User: How does a small helical binder grip a surface that mixes exposed greasy side chains with positive charges? The target is HxlR, an HTH-type transcriptional activator from Bacillota, and the binder has 68 residues.

Target sequence: MIKYNLYHYAISIKYALFRNMVTYCILKVECDKVSLHKKGVKMIEFKGVKYNCSMELTLDVIGGKWKPIIIWHLGKKTMRFNELKRTLSSITQKMLTQQLRSLEEGGLVNRKVYTEIPLKVEYSLTDRGRSLLPILSTLCDWAIDYAKLYENDKARENK

Starting binder: PESYEEQLEKITEMQAEIEEAKDKEERRRLLEEFLKFVEEAEKSAPPEHREVFRQHAKYLRKQLKELE

This is the structural model for those sequences.
Amino acid sequence: MIKYNLYHYAISIKYALFRNMVTYCILKVECDKVSLHKKGVKMIEFKGVKYNCSMELTLDVIGGKWKPIIIWHLGKKTMRFNELKRTLSSITQKMLTQQLRSLEEGGLVNRKVYTEIPLKVEYSLTDRGRSLLPILSTLCDWAIDYAKLYENDKARENK
Amino acid sequence: PESYEEQLEKITEMQAEIEEAKDKEERRRLLEEFLKFVEEAEKSAPPEHREVFRQHAKYLRKQLKELE
């Protein structure tokens, strides 16, 4: 018959060590889950560039004022260069050229050239560029709600 | 040397500038710059692209004449 006291001590010690290791693993997983409210916190490599967070890649591809706005308008229809420039009235010509080049290099925008005189150039979304439209729509919805909450707060202050 | 695609991009930009010109003097200046660009591009163009630049130059010379 095994001495229950020694056997129970050995089991208790192993259980305590196991609990500590499981607790450590749970805390590490919970720490990583707390980091997951920052969903972009993973290292990724893209075209030889290492990103600490996938949001950094997102911003490199579509970041800044103009790229999301250009994608949004091209989601409505194919547009010519001057149409985009007029729609985005405060953009400079040089900036629009740079943004469109970047979007084309990122595989989000197609440029189609018709060799008529004067030259006709049309811009449209690729399938990949179009895949951003639901995401941008969610951002637009967020902005509408954000503005409404601000107006509601001002109305309460006046009461 | 610029690629053909880069040259078409510059043509697009210069056409946009001309469309936004404020007065006749600015329009003439921009047309002259555009013509100079197209003439240099034609000289260096491979045969398959040369006609595109030649037709643009012809168009621009007509536009300049209409301003006089």

Model: It has to cover the greasy parts without stranding the charges. Binder helix 1 runs past the target's Phe81, Gln93 and Thr97, and its glutamates pair with target Arg86, Arg101 and Arg111. Helices 1 and 3 both meet a target loop carrying Ile117, Pro118 and Leu119. All structures and outcomes here are computed, and none has been checked by experiment.

User: Each candidate is compared with the parent, the best design so far. True or false: E5Y, E9S and E17Q together would outperform the starting binder.

Model: False, the candidate is predicted to do far worse. In helix 1, Glu5 and Glu9 form salt bridges to target Arg111 and Arg101, while Glu17 contacts target Gln93. With all three neutralized, the binder has no reliable placement. Lost charge pairing is a plausible cause, but no single change can be blamed.

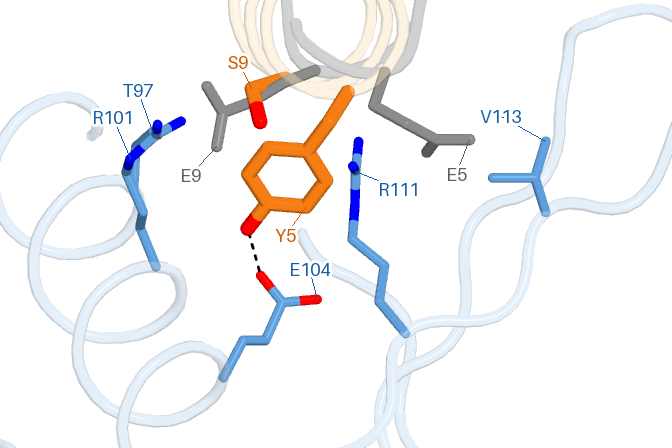
E5Y and E9S near target Arg101 and Arg111, with old side chains in gray, new ones in orange and target residues in blue. Only one of the repeated predictions is pictured each time, with dashes for its possible hydrogen bonds; a bond that most other predictions lack is treated as absent in the text.

User: In what direction, if any, would Y59K move binding?

Model: Sharply downward, by prediction. Tyr59, in helix 3, rests against target Ile117 and Pro118, and with lysine there the complex becomes uncertain. A flexible, charged chain is presumably a poor substitute for a broad ring on that nonpolar surface.

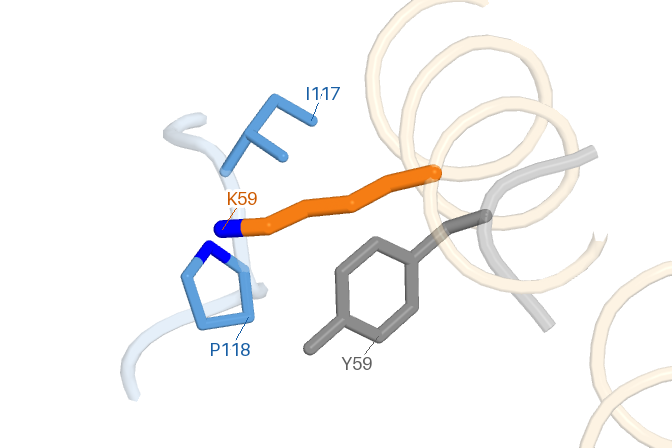
Y59K beside target Ile117 and Pro118.

User: Is T12L a gain or a loss?

Model: A predicted gain. Thr12, midway along helix 1, touches only target Phe81, whereas leucine also reaches Leu119 and Val121, probably filling that hydrophobic patch better. Around target Gln93, binder Ala16 gains a contact and Glu20 a hydrogen bond, while Glu13 loses its backbone hydrogen bond. This candidate becomes the parent.

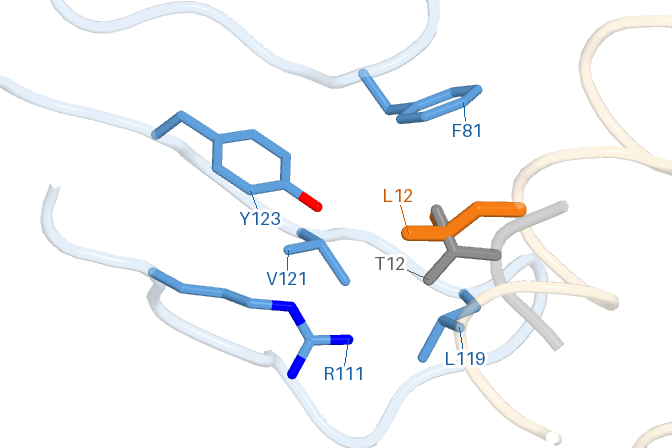
T12L among target Phe81, Leu119 and Val121.

User: Would Q55L compromise the binder's hold?

Model: Unlikely; the predicted hold stays about the same. Glutamine and leucine at this helix 3 position both lean on target Ile117, so the greasier side chain finds no new partner. The parent keeps Gln55.

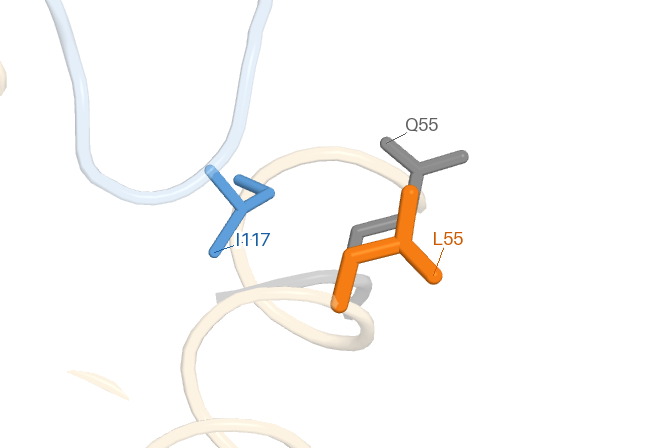
Q55L next to target Ile117.

User: Is the interaction likely to be reinforced by E9D with H56Y?

Model: Yes, it is predicted to be reinforced. Asp9 keeps the glutamate's contact with target Thr97 and its salt bridge to Arg101, and also pairs with Arg111. In helix 3, His56 touches only target Ile117, while Tyr56 extends to Leu119 and hydrogen-bonds to its backbone. Binder Gln55 loses touch with Ile117. Either change could account for the gain, and both are carried forward.

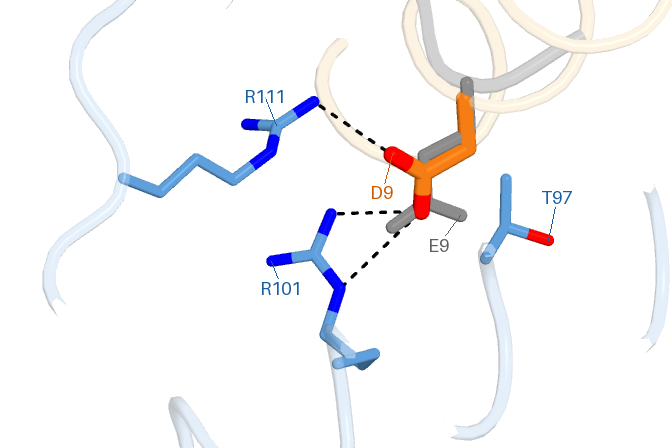
E9D with target Thr97, Arg101 and Arg111.

User: Does Q15I with A16Q make a better binder than the parent?

Model: No, a much poorer one is predicted. In helix 1, Gln15 lies along target Pro118 and Leu119 and hydrogen-bonds to the Leu119 backbone, while Ala16 sits against target Phe81 and Gln93. The candidate has no dependable pose. Isoleucine's side chain cannot hydrogen-bond, and glutamine may crowd the alanine's space, but the two effects cannot be separated.

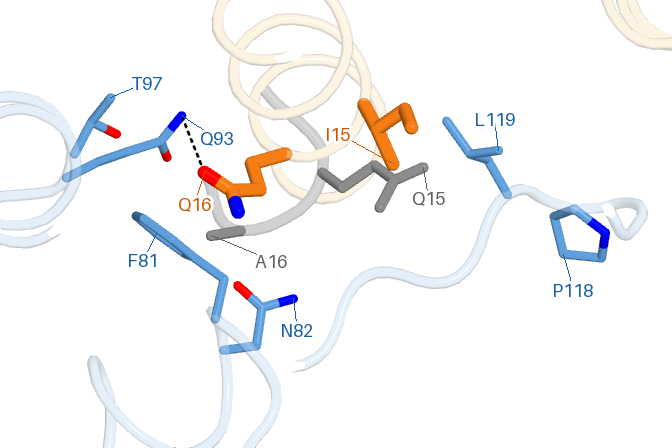
Q15I and A16Q near target Phe81, Gln93, Pro118 and Leu119.

User: True or false: P46E would outperform the parent.

Model: False, the two are predicted to roughly tie. Position 46 lies in a binder loop, where neither proline nor glutamate makes lasting contact with the target. Pro46 stays.

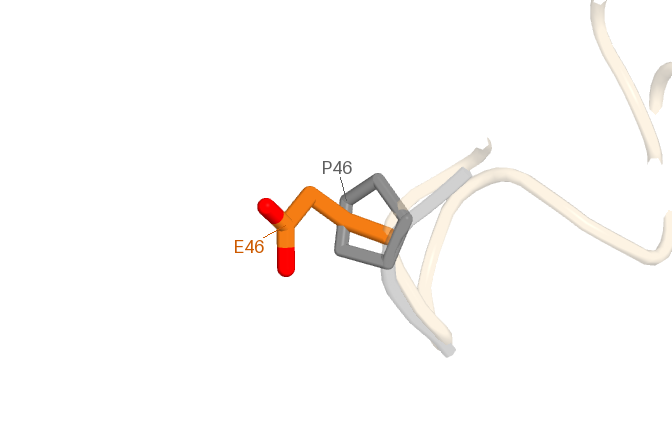
P46E, with no target residue close enough to be drawn.

User: Which way, if any, would E5Q, L8Y and Y56I move binding?

Model: Far downward, in the prediction. The parent's Glu5 pairs with target Arg111, Leu8 touches target Leu119, and Tyr56 covers Ile117 and Leu119 while bonding to the latter's backbone. The candidate finds no convincing fit. Added bulk at 8 or the missing ring at 56 might disturb the grip on the target loop, though neither is examined alone.

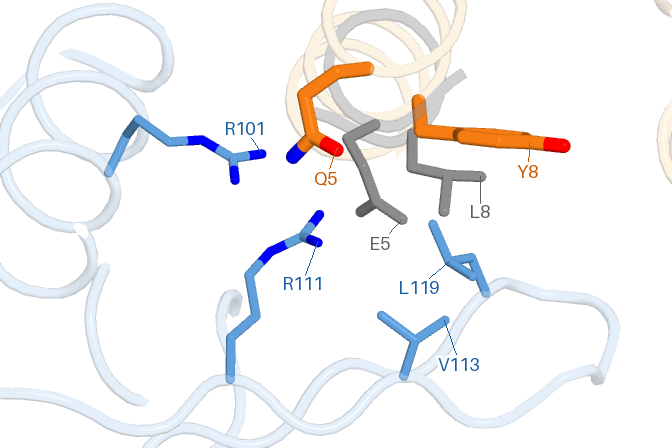
L8Y and E5Q laid onto the parent's pose, near target Arg101, Arg111, Val113 and Leu119.

User: Are E13Y, E20D and Y56L together a gain or a loss?

Model: A large predicted loss. In helix 1, Glu13 lies against target Gln93, Lys94 and Thr97, hydrogen-bonding to the threonine, and Glu20 pairs with target Lys85 and bonds to Gln93. How the candidate would sit is unclear. Tyrosine may be too bulky at 13, aspartate too short at 20, or leucine unable to replace the Tyr56 ring and its hydrogen bond.

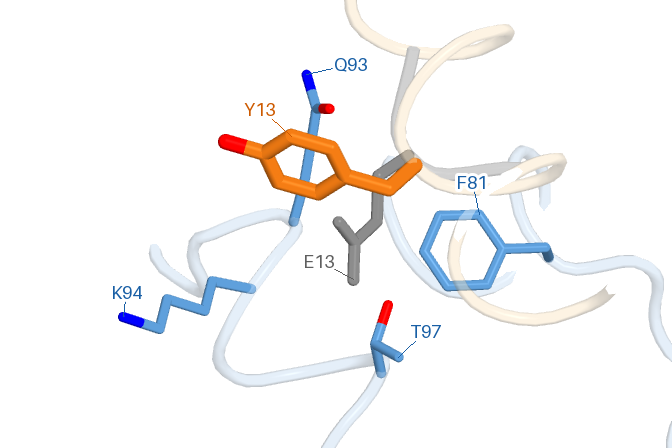
E13Y near target Gln93, Lys94 and Thr97.

User: Would E5S compromise the hold?

Model: Probably not; the computed hold is about the same. The salt bridge to target Arg111 disappears, but Ser5 hydrogen-bonds to both Arg101 and Arg111, with a backbone bond to Arg101 as well. These seem to compensate, so a charge at 5 looks dispensable. The parent keeps Glu5.

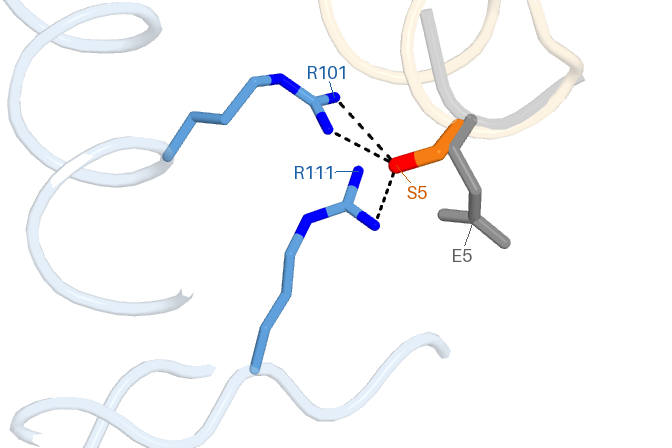
E5S beside target Arg101 and Arg111.

User: Would D9E, L12D and E20S reinforce the interaction?

Model: No, they are predicted to undermine it badly. Asp12 abandons the leucine's patch of target Phe81, Leu119 and Val121 for polar contacts with Arg80 and Asn82. Glu9 keeps both arginine salt bridges but now reaches target Phe81, Val121 and Tyr123, suggesting a shifted helix. Ser20 loses the links to target Lys85 and Gln93, binder Glu5 loses Arg111, and Glu13 leaves Gln93 and Lys94. Putting a charge at the hydrophobic patch is a likely culprit, though it is not isolated.

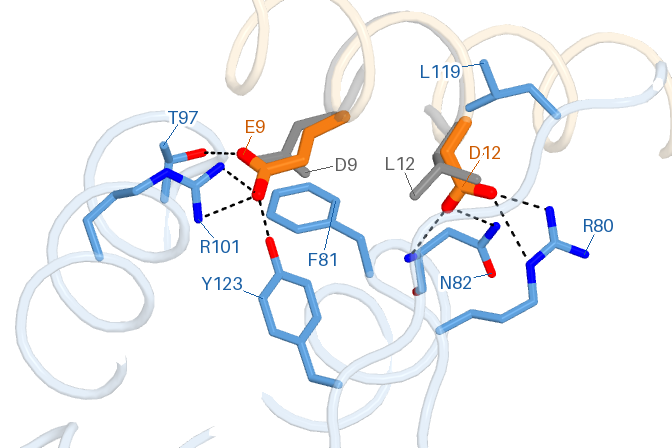
L12D and D9E, with the old binder laid onto the new pose, near target Arg80, Phe81, Asn82 and Arg101.

User: Is the D9Y version a better binder than the parent?

Model: No, it is predicted to be far poorer. Tyr9 still touches target Thr97, Arg101 and Arg111 and adds a hydrogen bond to Glu104, but the aspartate's salt bridges are gone. Binder Glu5 also ends up near the like-charged target Glu104. As a lone change, this suggests that the arginines need an acid at 9 more than a large contact surface.

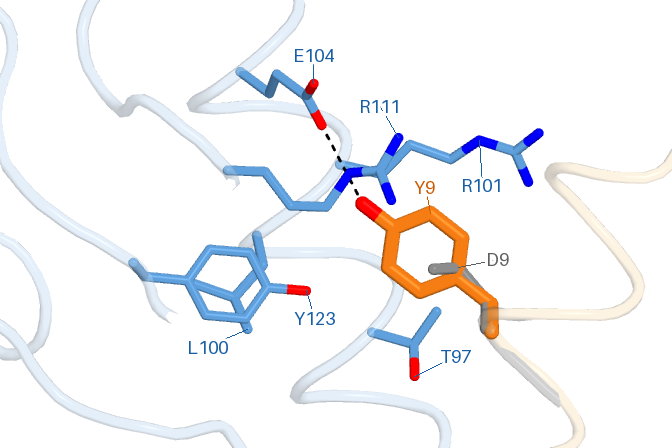
D9Y among target Thr97, Arg101, Glu104 and Arg111.

User: True or false: I11Y with E13H would outperform the parent.

Model: False, it is expected to underperform by a wide margin. Ile11, in helix 1, touches target Leu119, and Glu13 fits against target Gln93, Lys94 and Thr97. With rings at both positions, no trustworthy arrangement emerges. Poor fit at either, or the lost acid near Lys94, could be responsible.

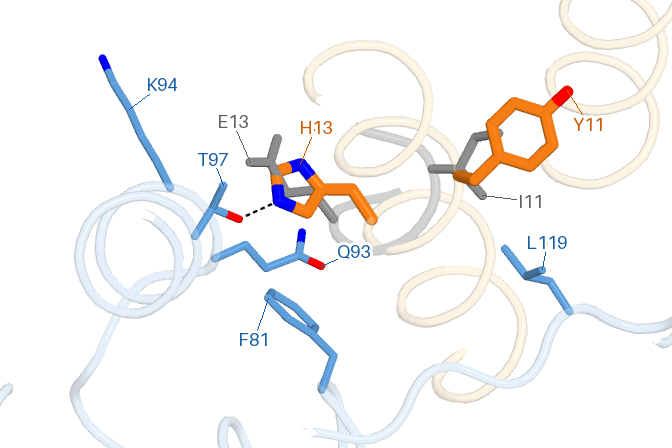
I11Y and E13H near target Gln93, Lys94, Thr97 and Leu119.

User: In what direction, if any, would E5S, S44T and V52Y move binding?

Model: Upward, by prediction. Val52, in helix 3, only grazes target Ile117, whereas Tyr52 spreads over Thr115, Glu116 and Ile117 and hydrogen-bonds to the Glu116 backbone. Binder Tyr56 meanwhile gives up its contact and hydrogen bond with target Leu119. Ser5 again trades a salt bridge for hydrogen bonds to the arginines, and position 44, in helix 2, has no steady contact before or after. Since E5S alone ties, Tyr52 is the likeliest contributor, but that is an inference. All three changes enter the parent.

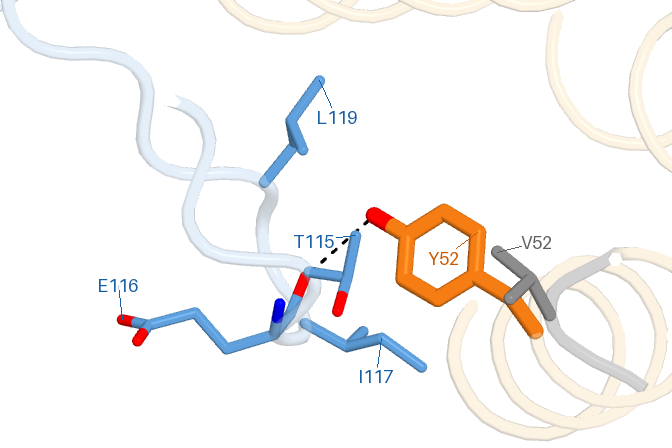
V52Y against target Thr115, Glu116 and Ile117.

User: Is I11V with A16N a gain or a loss?

Model: A heavy loss, as modelled. Val11 retains the isoleucine's contact with target Leu119. Asn16 still touches target Phe81 but, unlike alanine, misses Gln93, and binder Glu19 loses its hydrogen bond to target Asn82 and its salt bridge to Arg86. The larger residue at 16 may nudge this end of helix 1 away, although the valine could also contribute.

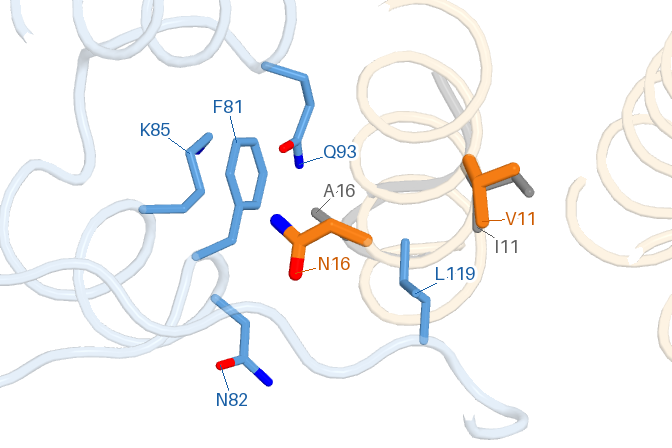
I11V and A16N near target Phe81, Asn82, Gln93 and Leu119.

User: Would D9P, E13L and A16E compromise the hold?

Model: Yes, severely, according to the prediction. They remove Asp9's salt bridges to target Arg101 and Arg111, remove the Glu13 side chain beside Lys94 and Thr97, and replace Ala16 with a long acid next to Phe81. Proline also tends to break helices. No clear binding mode results, so the blame cannot be divided.

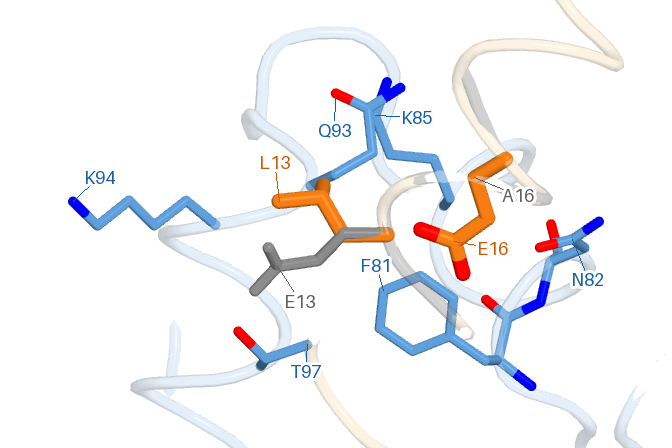
E13L and A16E laid onto the parent's pose, near target Phe81, Gln93, Lys94 and Thr97.

User: Which design is best overall, and what does this target want?

Model: The best carries E5S, E9D, T12L, S44T, V52Y and H56Y. Its modelled interface is confident, and it is predicted to bind far better than the starting design.

Final binder: PESYSEQLDKILEMQAEIEEAKDKEERRRLLEEFLKFVEEAEKTAPPEHREYFRQYAKYLRKQLKELE

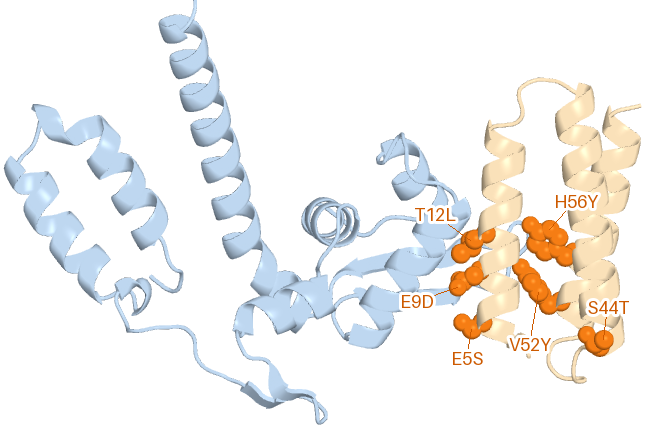
The whole final complex, with the target in pale blue, the binder in pale orange and the side chains that differ from the start as orange spheres.

The predictions favor a hydrophobic center on helix 1, with Leu12 against target Phe81, Leu119 and Val121, flanked by Leu8 and Ile11. They favor an acid at binder position 9, aspartate in the best design, facing target Arg101 and Arg111, while position 5 accepts either serine or glutamate. On helix 3, they favor tyrosines at 52, 56 and 59 covering the target loop around Ile117, with the most direct evidence for Tyr59.

They also lean toward keeping Ala16 small, Gln15 bonded to the target's Leu119 backbone, and Glu13, Glu19 and Glu20 facing the polar rim of target Lys85, Arg86, Gln93 and Lys94, though that rests on combined changes and contacts. Leucine at 55 and glutamate at 46 offer no predicted benefit. The things to avoid are losing the acid at 9, swapping the ring at 59 for a charged chain and, more tentatively, placing a charge at 12 or anything larger than alanine at 16.